Side-chain changes in a minibinder against a UspA domain-containing protein

The target was a UspA domain-containing protein from Campylobacterales, or possibly one domain of it: MNIGITGHRDIIVTKELKQDIEKLFIKLLFLKQEVVLLSPLADGADRFVANIYLDVFKDKAKLIVPMPFHKERYLEDFDIKFQKEFLEYIKIADEVFEVENIQECNYKSVGVYVADKSDILLALWDGTFNGKSGGTGDIVNYARSIGKEVVHILCKRTI

The starting design was a helical minibinder of 90 residues: PSEAEIRALERRLYASELRFKAAKGERKGRAARTRREQIMALVRAGSMSLRIAEQAWQVHLDDNASDDPNDESGTAIDRLGRRLEREANQ

This is the structural model for those sequences.
């Protein structure tokens, strides 16, 4: 089962949100469901879910990291304190690669890739559309248009 | 976590198992949910091995076979989890 992530980079993480995602992953682990996580490991949603997934699945985890740019350029998106965490995750990821930019922008190309490869897309999202190509709302609309199951996890943003 | 915190979690799990065994009707469903939460708490604390938690969770699944497929309660994540559990048991 391929689970993909899309969501805001500035989500408010709560104990309840963490527990809900932990319960899902623990349940899938105990049902002996093989789960592949597709996460670009951006700040916010992508990394929050990946952290929980790796902690629950441990040696049974399979992490795929499609990136919008090569590693050195992609690191420029992150605050210096979060760059070290990113580098540690890609060391243990099963696949790490730059996605071909065939969409309107590199970020949309990654979001489309994740949606295409997913059986289920988890969307950590406030539910608003801002019209930006490659934003969470745009990827949710794309995934639904191609018949992918989208699970909207309502999240607030820091602003 | 401290040894005292782990002991407290273990006592809560034991108490939830007793409540689950004693509960009837509608209270059985609530007790089952509480028992699941205590198992998950021990796994999150790192004090329950994956093998032991898997066995405890499997017994819980067997005891709580009546999750209503039409139950729309809970978060979207909870509903996804219940659906995937039903599909895995087909």
């Amino acid at each position: 089962m391929n689970i993909g992530i899309t969501g805001h980079r500035d989500i408010i993480v709560t104990k309840e949100l963490k527990q809900d995602i932990e319960k899902l992953f623990i349940k899938l682990l105990f049902l002996k469901q093989e789960v592949v996580l597709l996460s670009p490991l951006a700040d916010g949603a992508d990394r929050f879910v990946a952290n929980i997934y790796l902690d629950v699945f441990k040696d049974k985890a399979k992490l795929i990291v499609p990136m919008p740019f090569h590693k050195e350029r992609y690191l420029e998106d992150f605050d210096i304190k979060f760059q070290k965490e990113f580098l540690e995750y890609i060391k243990i990821a099963d696949e790490v690669f730059e996605v071909e930019n065939i969409q309107e922008c590199n970020y949309k190309s990654v979001g489309v890739y994740v949606a295409d490869k997913s059986d289920i897309l988890l969307a950590l999202w406030d539910g608003t559309f801002n019209g930006k190509s490659g934003g969470t709302g745009d990827i949710v609309n794309y995934a639904r248009s191609i018949g992918k199951e989208v699970v909207h996890i309502l999240c607030k943003r820091t602003i | 976590p401290s040894e005292a915190e782990i002991r407290a979690l273990e006592r809560r799990l034991y108490a939830s198992e007793l409540r689950f065994k004693a509960a009837k009707g509608e209270r059985k469903g609530r007790a089952a949910r509480t028992r699941r939460e205590q198992i998950m708490a021990l796994v999150r604390a790192g004090s329950m091995s994956l093998r032991i938690a898997e066995q405890a969770w499997q017994v819980h699944l067997d005891d709580n076979a009546s999750d209503d497929p039409n139950d729309e309660s809970g978060t979207a994540i909870d509903r996804l989890g219940r659906r995937l559990e039903r599909e895995a048991n087909q």

The starting site combined hydrophobic residues from a target helix (L24, L28), an adjoining loop (L31) and several strands (M1, I120, V151, I153), with the charged D20, K27 and E149 alongside. The binder met this surface with its fourth helix. All structures and binding outcomes described here were computed, and none was measured. Each mutant was made from the best design so far, called the current lead, and compared with it.

The change L84->R replaced a leucine in the binder's fourth helix that rested against target M1, L28 and I120. Computed binding went down. The mutant could not be placed reliably on the target, possibly because a charged group is costly to bury among such nonpolar neighbors.

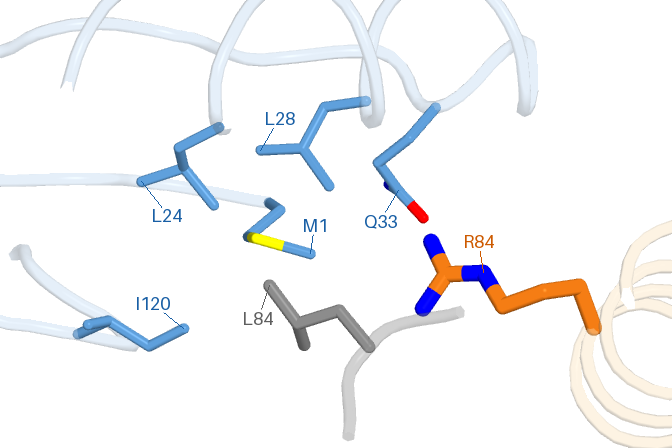
L84->R near target M1, L28 and I120, with the mutant laid onto the earlier pose; in the close-ups, the old side chain is gray, the new one orange and target residues blue. These views use one predicted model apiece and draw its polar contacts as dashes; the discussion ignores those that don't recur across predictions.

In E37->F + I77->G, E37 of the binder's second helix had no consistent partner, whereas I77 lay against target D20, L24 and I153. The mutant was inferior by the score, and its position was uncertain. Glycine removes the packing side chain and tends to loosen a helix, making it the likelier cause, although the changes were not separated.

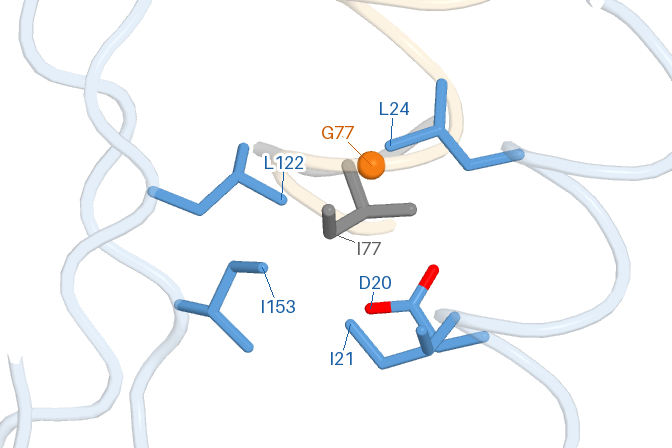
I77->G with target D20, I21, L24 and I153.

D78->S removed a binder carboxylate that sat close to the like charge of target D20. Computed binding was essentially unchanged. No dependable pose emerged, so any relief of repulsion could not be confirmed.

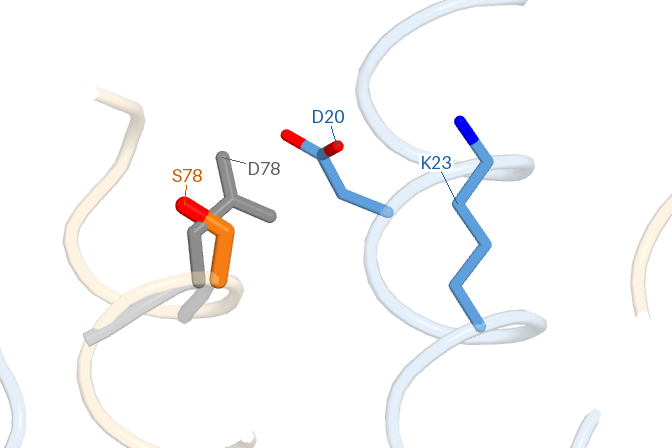
D78->S beside target D20 and K23.

L84->N again exchanged the leucine that contacted target M1, L28 and I120. It was predicted to destabilize the complex, whose geometry was left unresolved. Asparagine is near leucine in size, but its amide needs hydrogen-bond partners that this patch probably lacks.

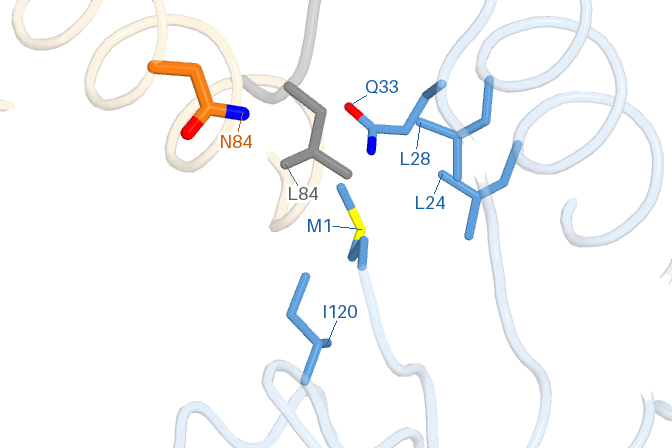
L84->N near target M1, L28 and I120, with the mutant laid onto the earlier pose.

A76->I + R82->W altered peripheral residues of the fourth helix, where A76 grazed target V151 and H152, and R82 grazed target K27. This mutant was inferior by the score. Its placement was unreliable, and although added hydrophobic bulk may have fitted poorly, neither change could be singled out.

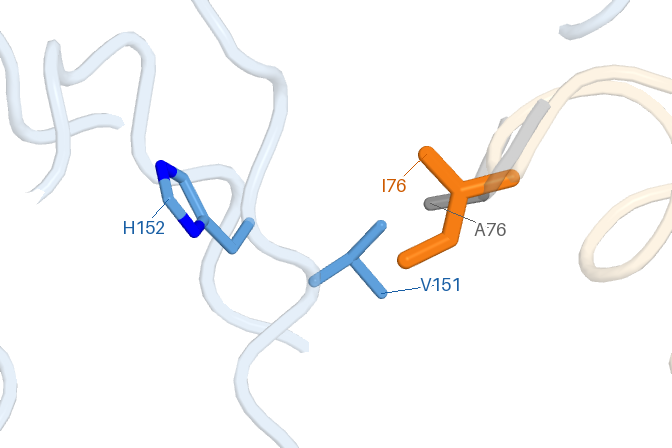
A76->I next to target V151 and H152.

R44->H + L84->W paired a change at a second-helix residue lacking regular target contact with another replacement of the leucine facing target M1, L28 and I120. Computed binding fell, and no trustworthy pose was found. Tryptophan may have been too large, though H44 could have contributed. Together with the arginine and asparagine results, this suggested that position 84 needed both a nonpolar character and a moderate size.

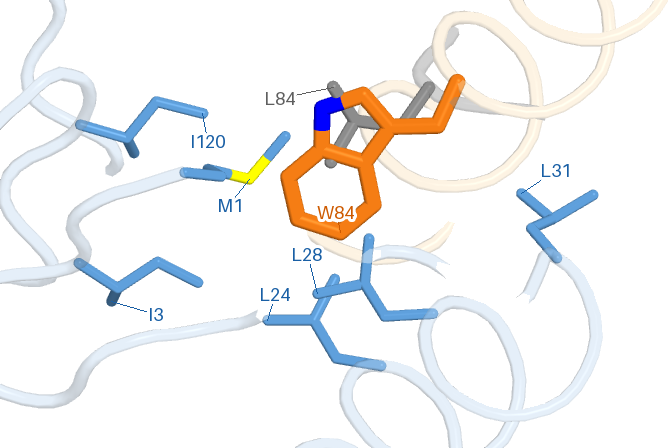
L84->W among target M1, L24, L28 and I120.

L80->W enlarged the binder residue one turn earlier, which sat against target L24, I120 and V151. The change was predicted to destabilize the complex. The new contacts could not be established, but a rigid indole plausibly overfilled a space suited to leucine.

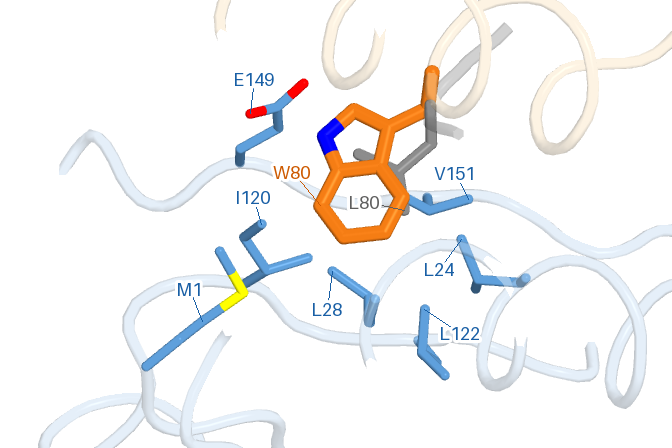
L80->W with target L24, I120 and V151.

R83->V replaced the binder arginine that formed a salt bridge with target E149. The mutant proved inferior by the score and had no well-defined pose. Valine can neither reach nor neutralize that carboxylate, and it also favors helices less than arginine does.

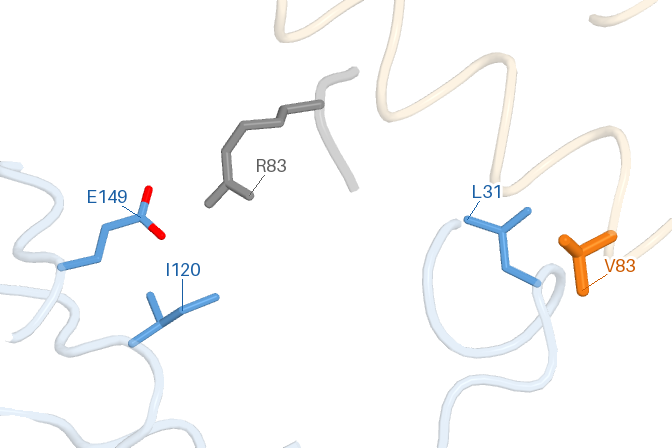
R83->V near target I120 and E149, with the mutant laid onto the earlier pose.

R83->H put a polar ring in place of the same partner of target E149. Computed binding went down, again with an uncertain placement. Histidine is shorter than arginine and mostly uncharged at neutral pH, so both results at this position pointed to the value of a long, positive side chain.

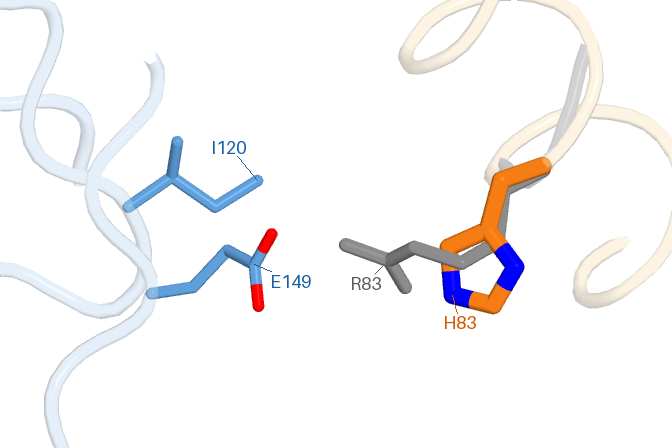
R83->H near target I120 and E149.

R36->E reversed the charge of a second-helix residue that had no lasting contact with the target. Computed binding rose sharply, and the mutant became the current lead. E36 lay against target K23 and formed a salt bridge with it, while binder V43 gained contact with target F30. Replacing a likely repulsion with an attraction probably helped the second helix approach the target.

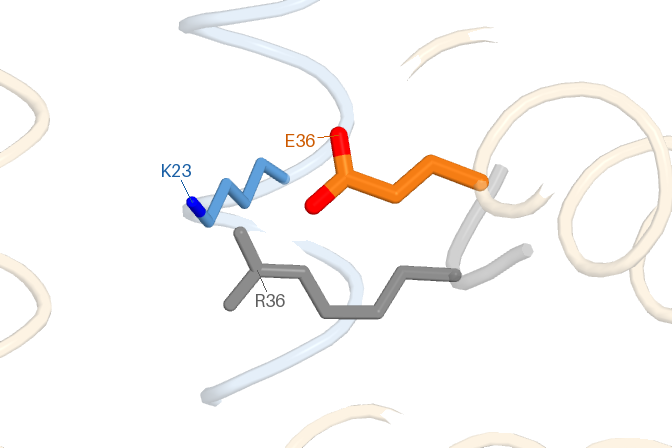
R36->E with target K23, the old binder laid onto the new pose.

Q55->R + D68->N changed a residue in the binder's third helix and one in the following loop, neither of which had a regular target partner. The mutant was far superior by the score and was carried forward as the current lead. Binder R55 formed a salt bridge with target E22, hydrogen-bonded to the backbone of Q19, and leaned on Q19 and I26, while N68 remained unengaged. The binder also shifted, bringing its R35, Q38 and I39 onto target F30 but separating its E36 from target K23 and its M40 from target I26. The arginine's reach and charge offered the more direct explanation, although it was not tested alone.

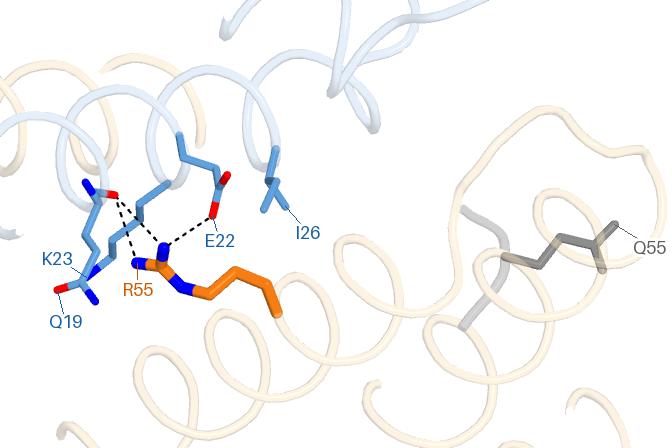
Q55->R with target Q19, E22 and I26, the old binder laid onto the new pose.

In M48->L + A76->G, the binder's loop methionine had rested on target F30, and the alanine had only brushed target V151 and H152. The pair was predicted to destabilize the complex severely. L48 had no consistent contact, G76 remained marginal, and the pose moved so that binder R35, Q38 and I39 left F30. Binder E36 and R44 gained salt bridges to target K23 and E22, and binder M40 returned to target I26, evidently without compensating. The lost packing around F30 was a plausible cause, but glycine may also have weakened the fourth helix.

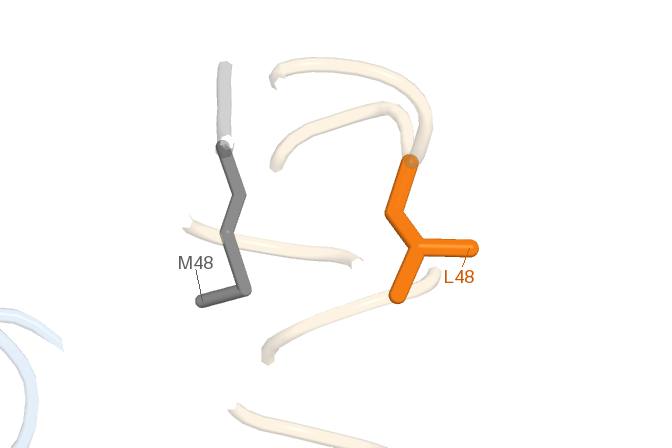
M48->L, with the old binder laid onto the new pose and no target residue near enough to be drawn.

Q38->E placed a charge on a second-helix residue that lay against target F30. Computed binding went down. E38 made no lasting contact, and binder R35, I39 and L42 also lost F30 as the pose shifted. Binder E36 regained target K23 and binder E37 hydrogen-bonded to target Q19. A carboxylate probably suited the aromatic ring less well than a neutral amide, and once more polar gains elsewhere did not offset the loss.

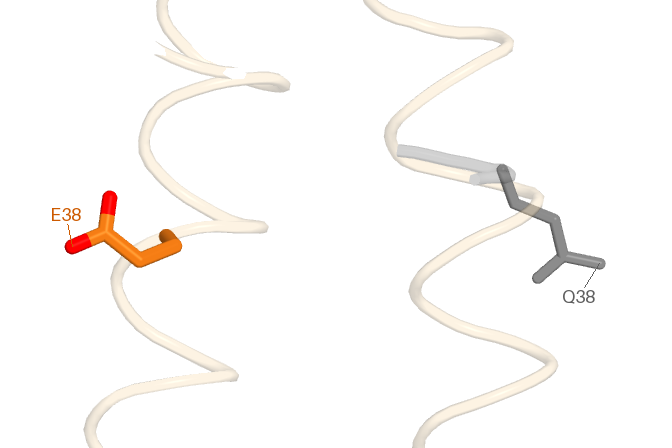
Q38->E, with the old binder laid onto the new pose and no target residue within drawing range.

A76->E lengthened the binder residue that only skimmed target V151 and H152. It was predicted to stabilize the complex greatly, and this mutant became the current lead. E76 lay along H152 and hydrogen-bonded to its backbone, while binder D63 gained a salt bridge with target K23. Glutamate apparently had the reach and the acceptor atoms to engage this strand, which neither alanine nor the isoleucine and glycine of the earlier mutants could offer.

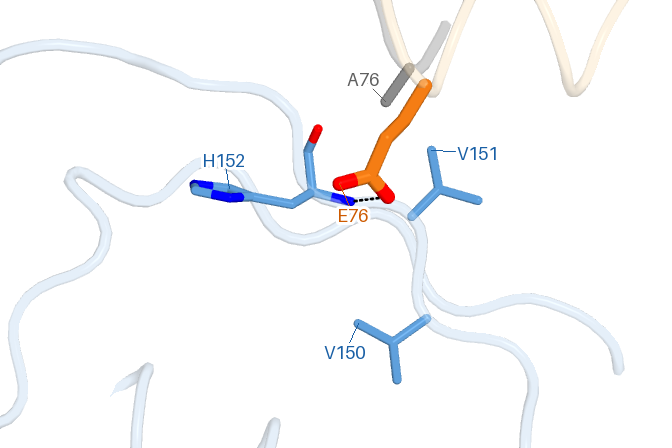
A76->E beside target V150, V151 and H152.

R51->K exchanged a third-helix arginine that formed salt bridges with target E22 and D55 while lying near the like charge of target K18. The mutant was comparable by the score and was not adopted. K51 lost the bridges and stayed near K18, while binder I52 gained target V56 and binder R55 moved its packing from target Q19 to E22. Either the bridges contributed little, as is common for exposed ion pairs, or these adjustments made up for them.

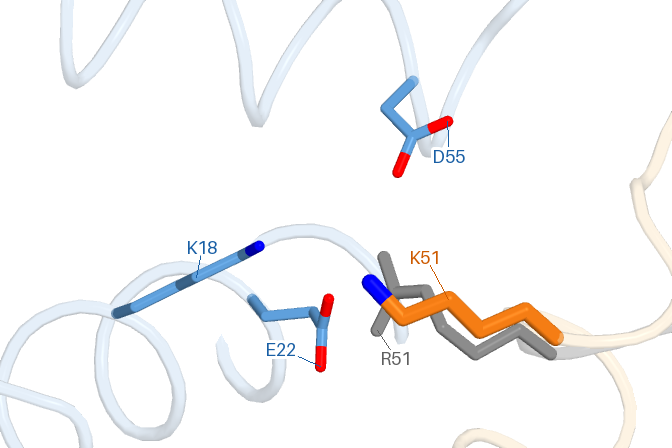
R51->K with target K18, E22 and D55.

V59->I + E85->L changed a third-helix valine resting on target K23 and K27, and a fourth-helix glutamate that both lay against K27 and formed a salt bridge with it. Computed binding hardly moved, so the current lead was retained. I59 added contact with target I26, and L85 still touched K27 without the charge pairing. Binder L42 reached target K60, but binder D63 lost its bridge to target K23. Extra packing may have balanced the lost ion pairs.

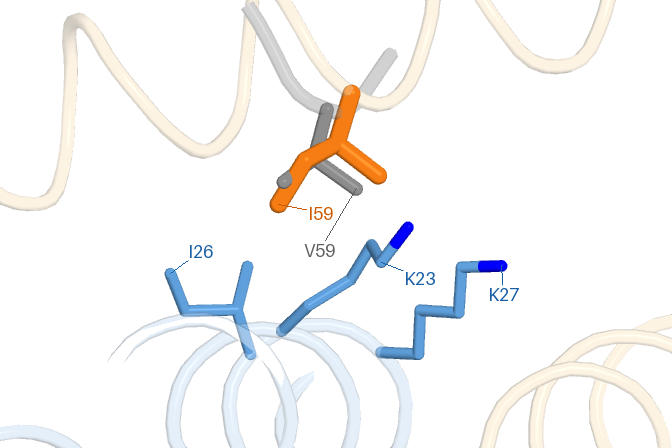
V59->I with target K23, I26 and K27.

R55->H replaced the binder arginine that paired with target E22, hydrogen-bonded to the backbone of Q19, and contacted Q19 and I26. It was predicted to leave the stability of the complex about the same, and was not kept. H55 lay against target Q19, E22, K23 and I26 and hydrogen-bonded to E22. Packing and a hydrogen bond therefore seemed sufficient here, without a full positive charge.

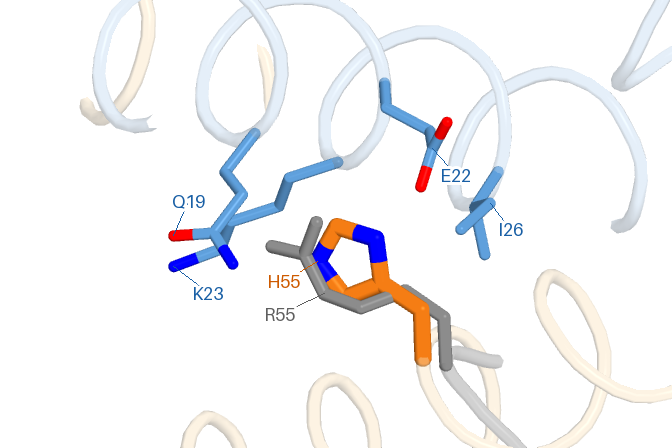
R55->H with target Q19, E22, K23 and I26.

I52->V shortened a third-helix residue that contacted target E22, I26 and D55. Computed binding stayed roughly level, and the current lead stood. V52 kept I26 and touched target V56 in place of the acidic residues, suggesting that either branched hydrophobic side chain could serve.

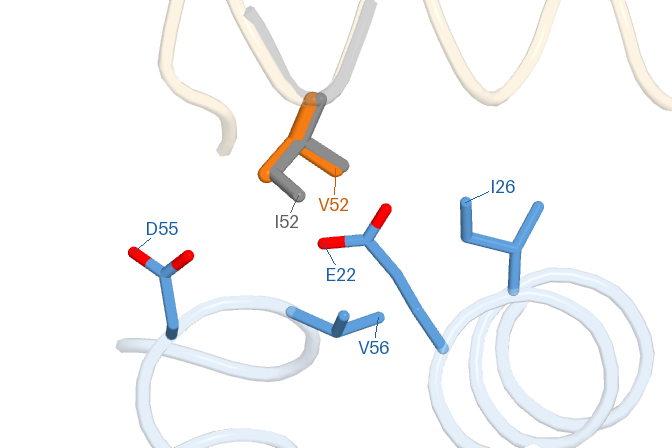
I52->V with target E22, I26, D55 and V56.

The best design overall carried R36->E + Q55->R + D68->N + A76->E. It was far superior to the start by the score, and its interface was predicted with confidence. Its sequence was: PSEAEIRALERRLYASELRFKAAKGERKGRAARTREEQIMALVRAGSMSLRIAERAWQVHLDDNASDNPNDESGTEIDRLGRRLEREANQ

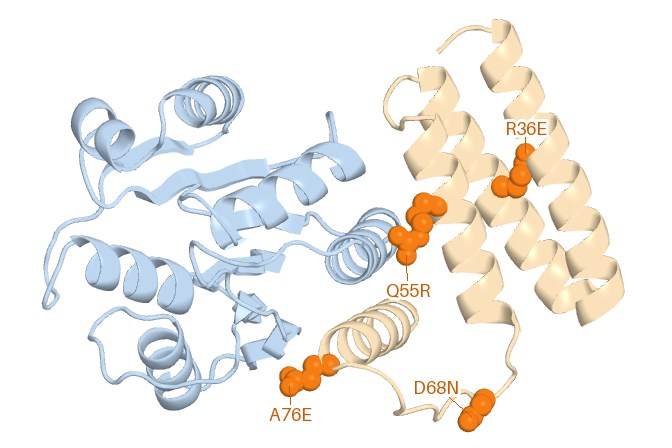
The final complex, with the target in pale blue, the binder in pale orange and side chains that differ from the start as orange spheres.

Overall, the predictions favored a binder that covered both the hydrophobic patch around target L24, L28 and I120 and the aromatic ring of target F30. The patch was served by the medium-sized aliphatic side chains of binder I77, L80 and L84. F30 was surrounded by binder R35, Q38, I39, L42, M48 and A56, and both mutants that pulled much of this group away fared worse despite new salt bridges.

Around these regions, the predictions favored arginine at binder position 83 for target E149, glutamate at 76 for the backbone of target H152, and arginine or histidine at 55 to pack on the target helix and bond to E22. Glutamate at 36 brought a large predicted gain, although its bridge to target K23 did not persist in the final pose. Binder positions 51, 52, 59, 78 and 85 tolerated the replacements tried. The predictions argued against polar or charged residues at 84, tryptophan at 80, valine or histidine at 83, and a negative charge at 38. Less firmly, because these changes came in pairs, they also argued against tryptophan at 84, leucine at 48 and glycine within the fourth helix.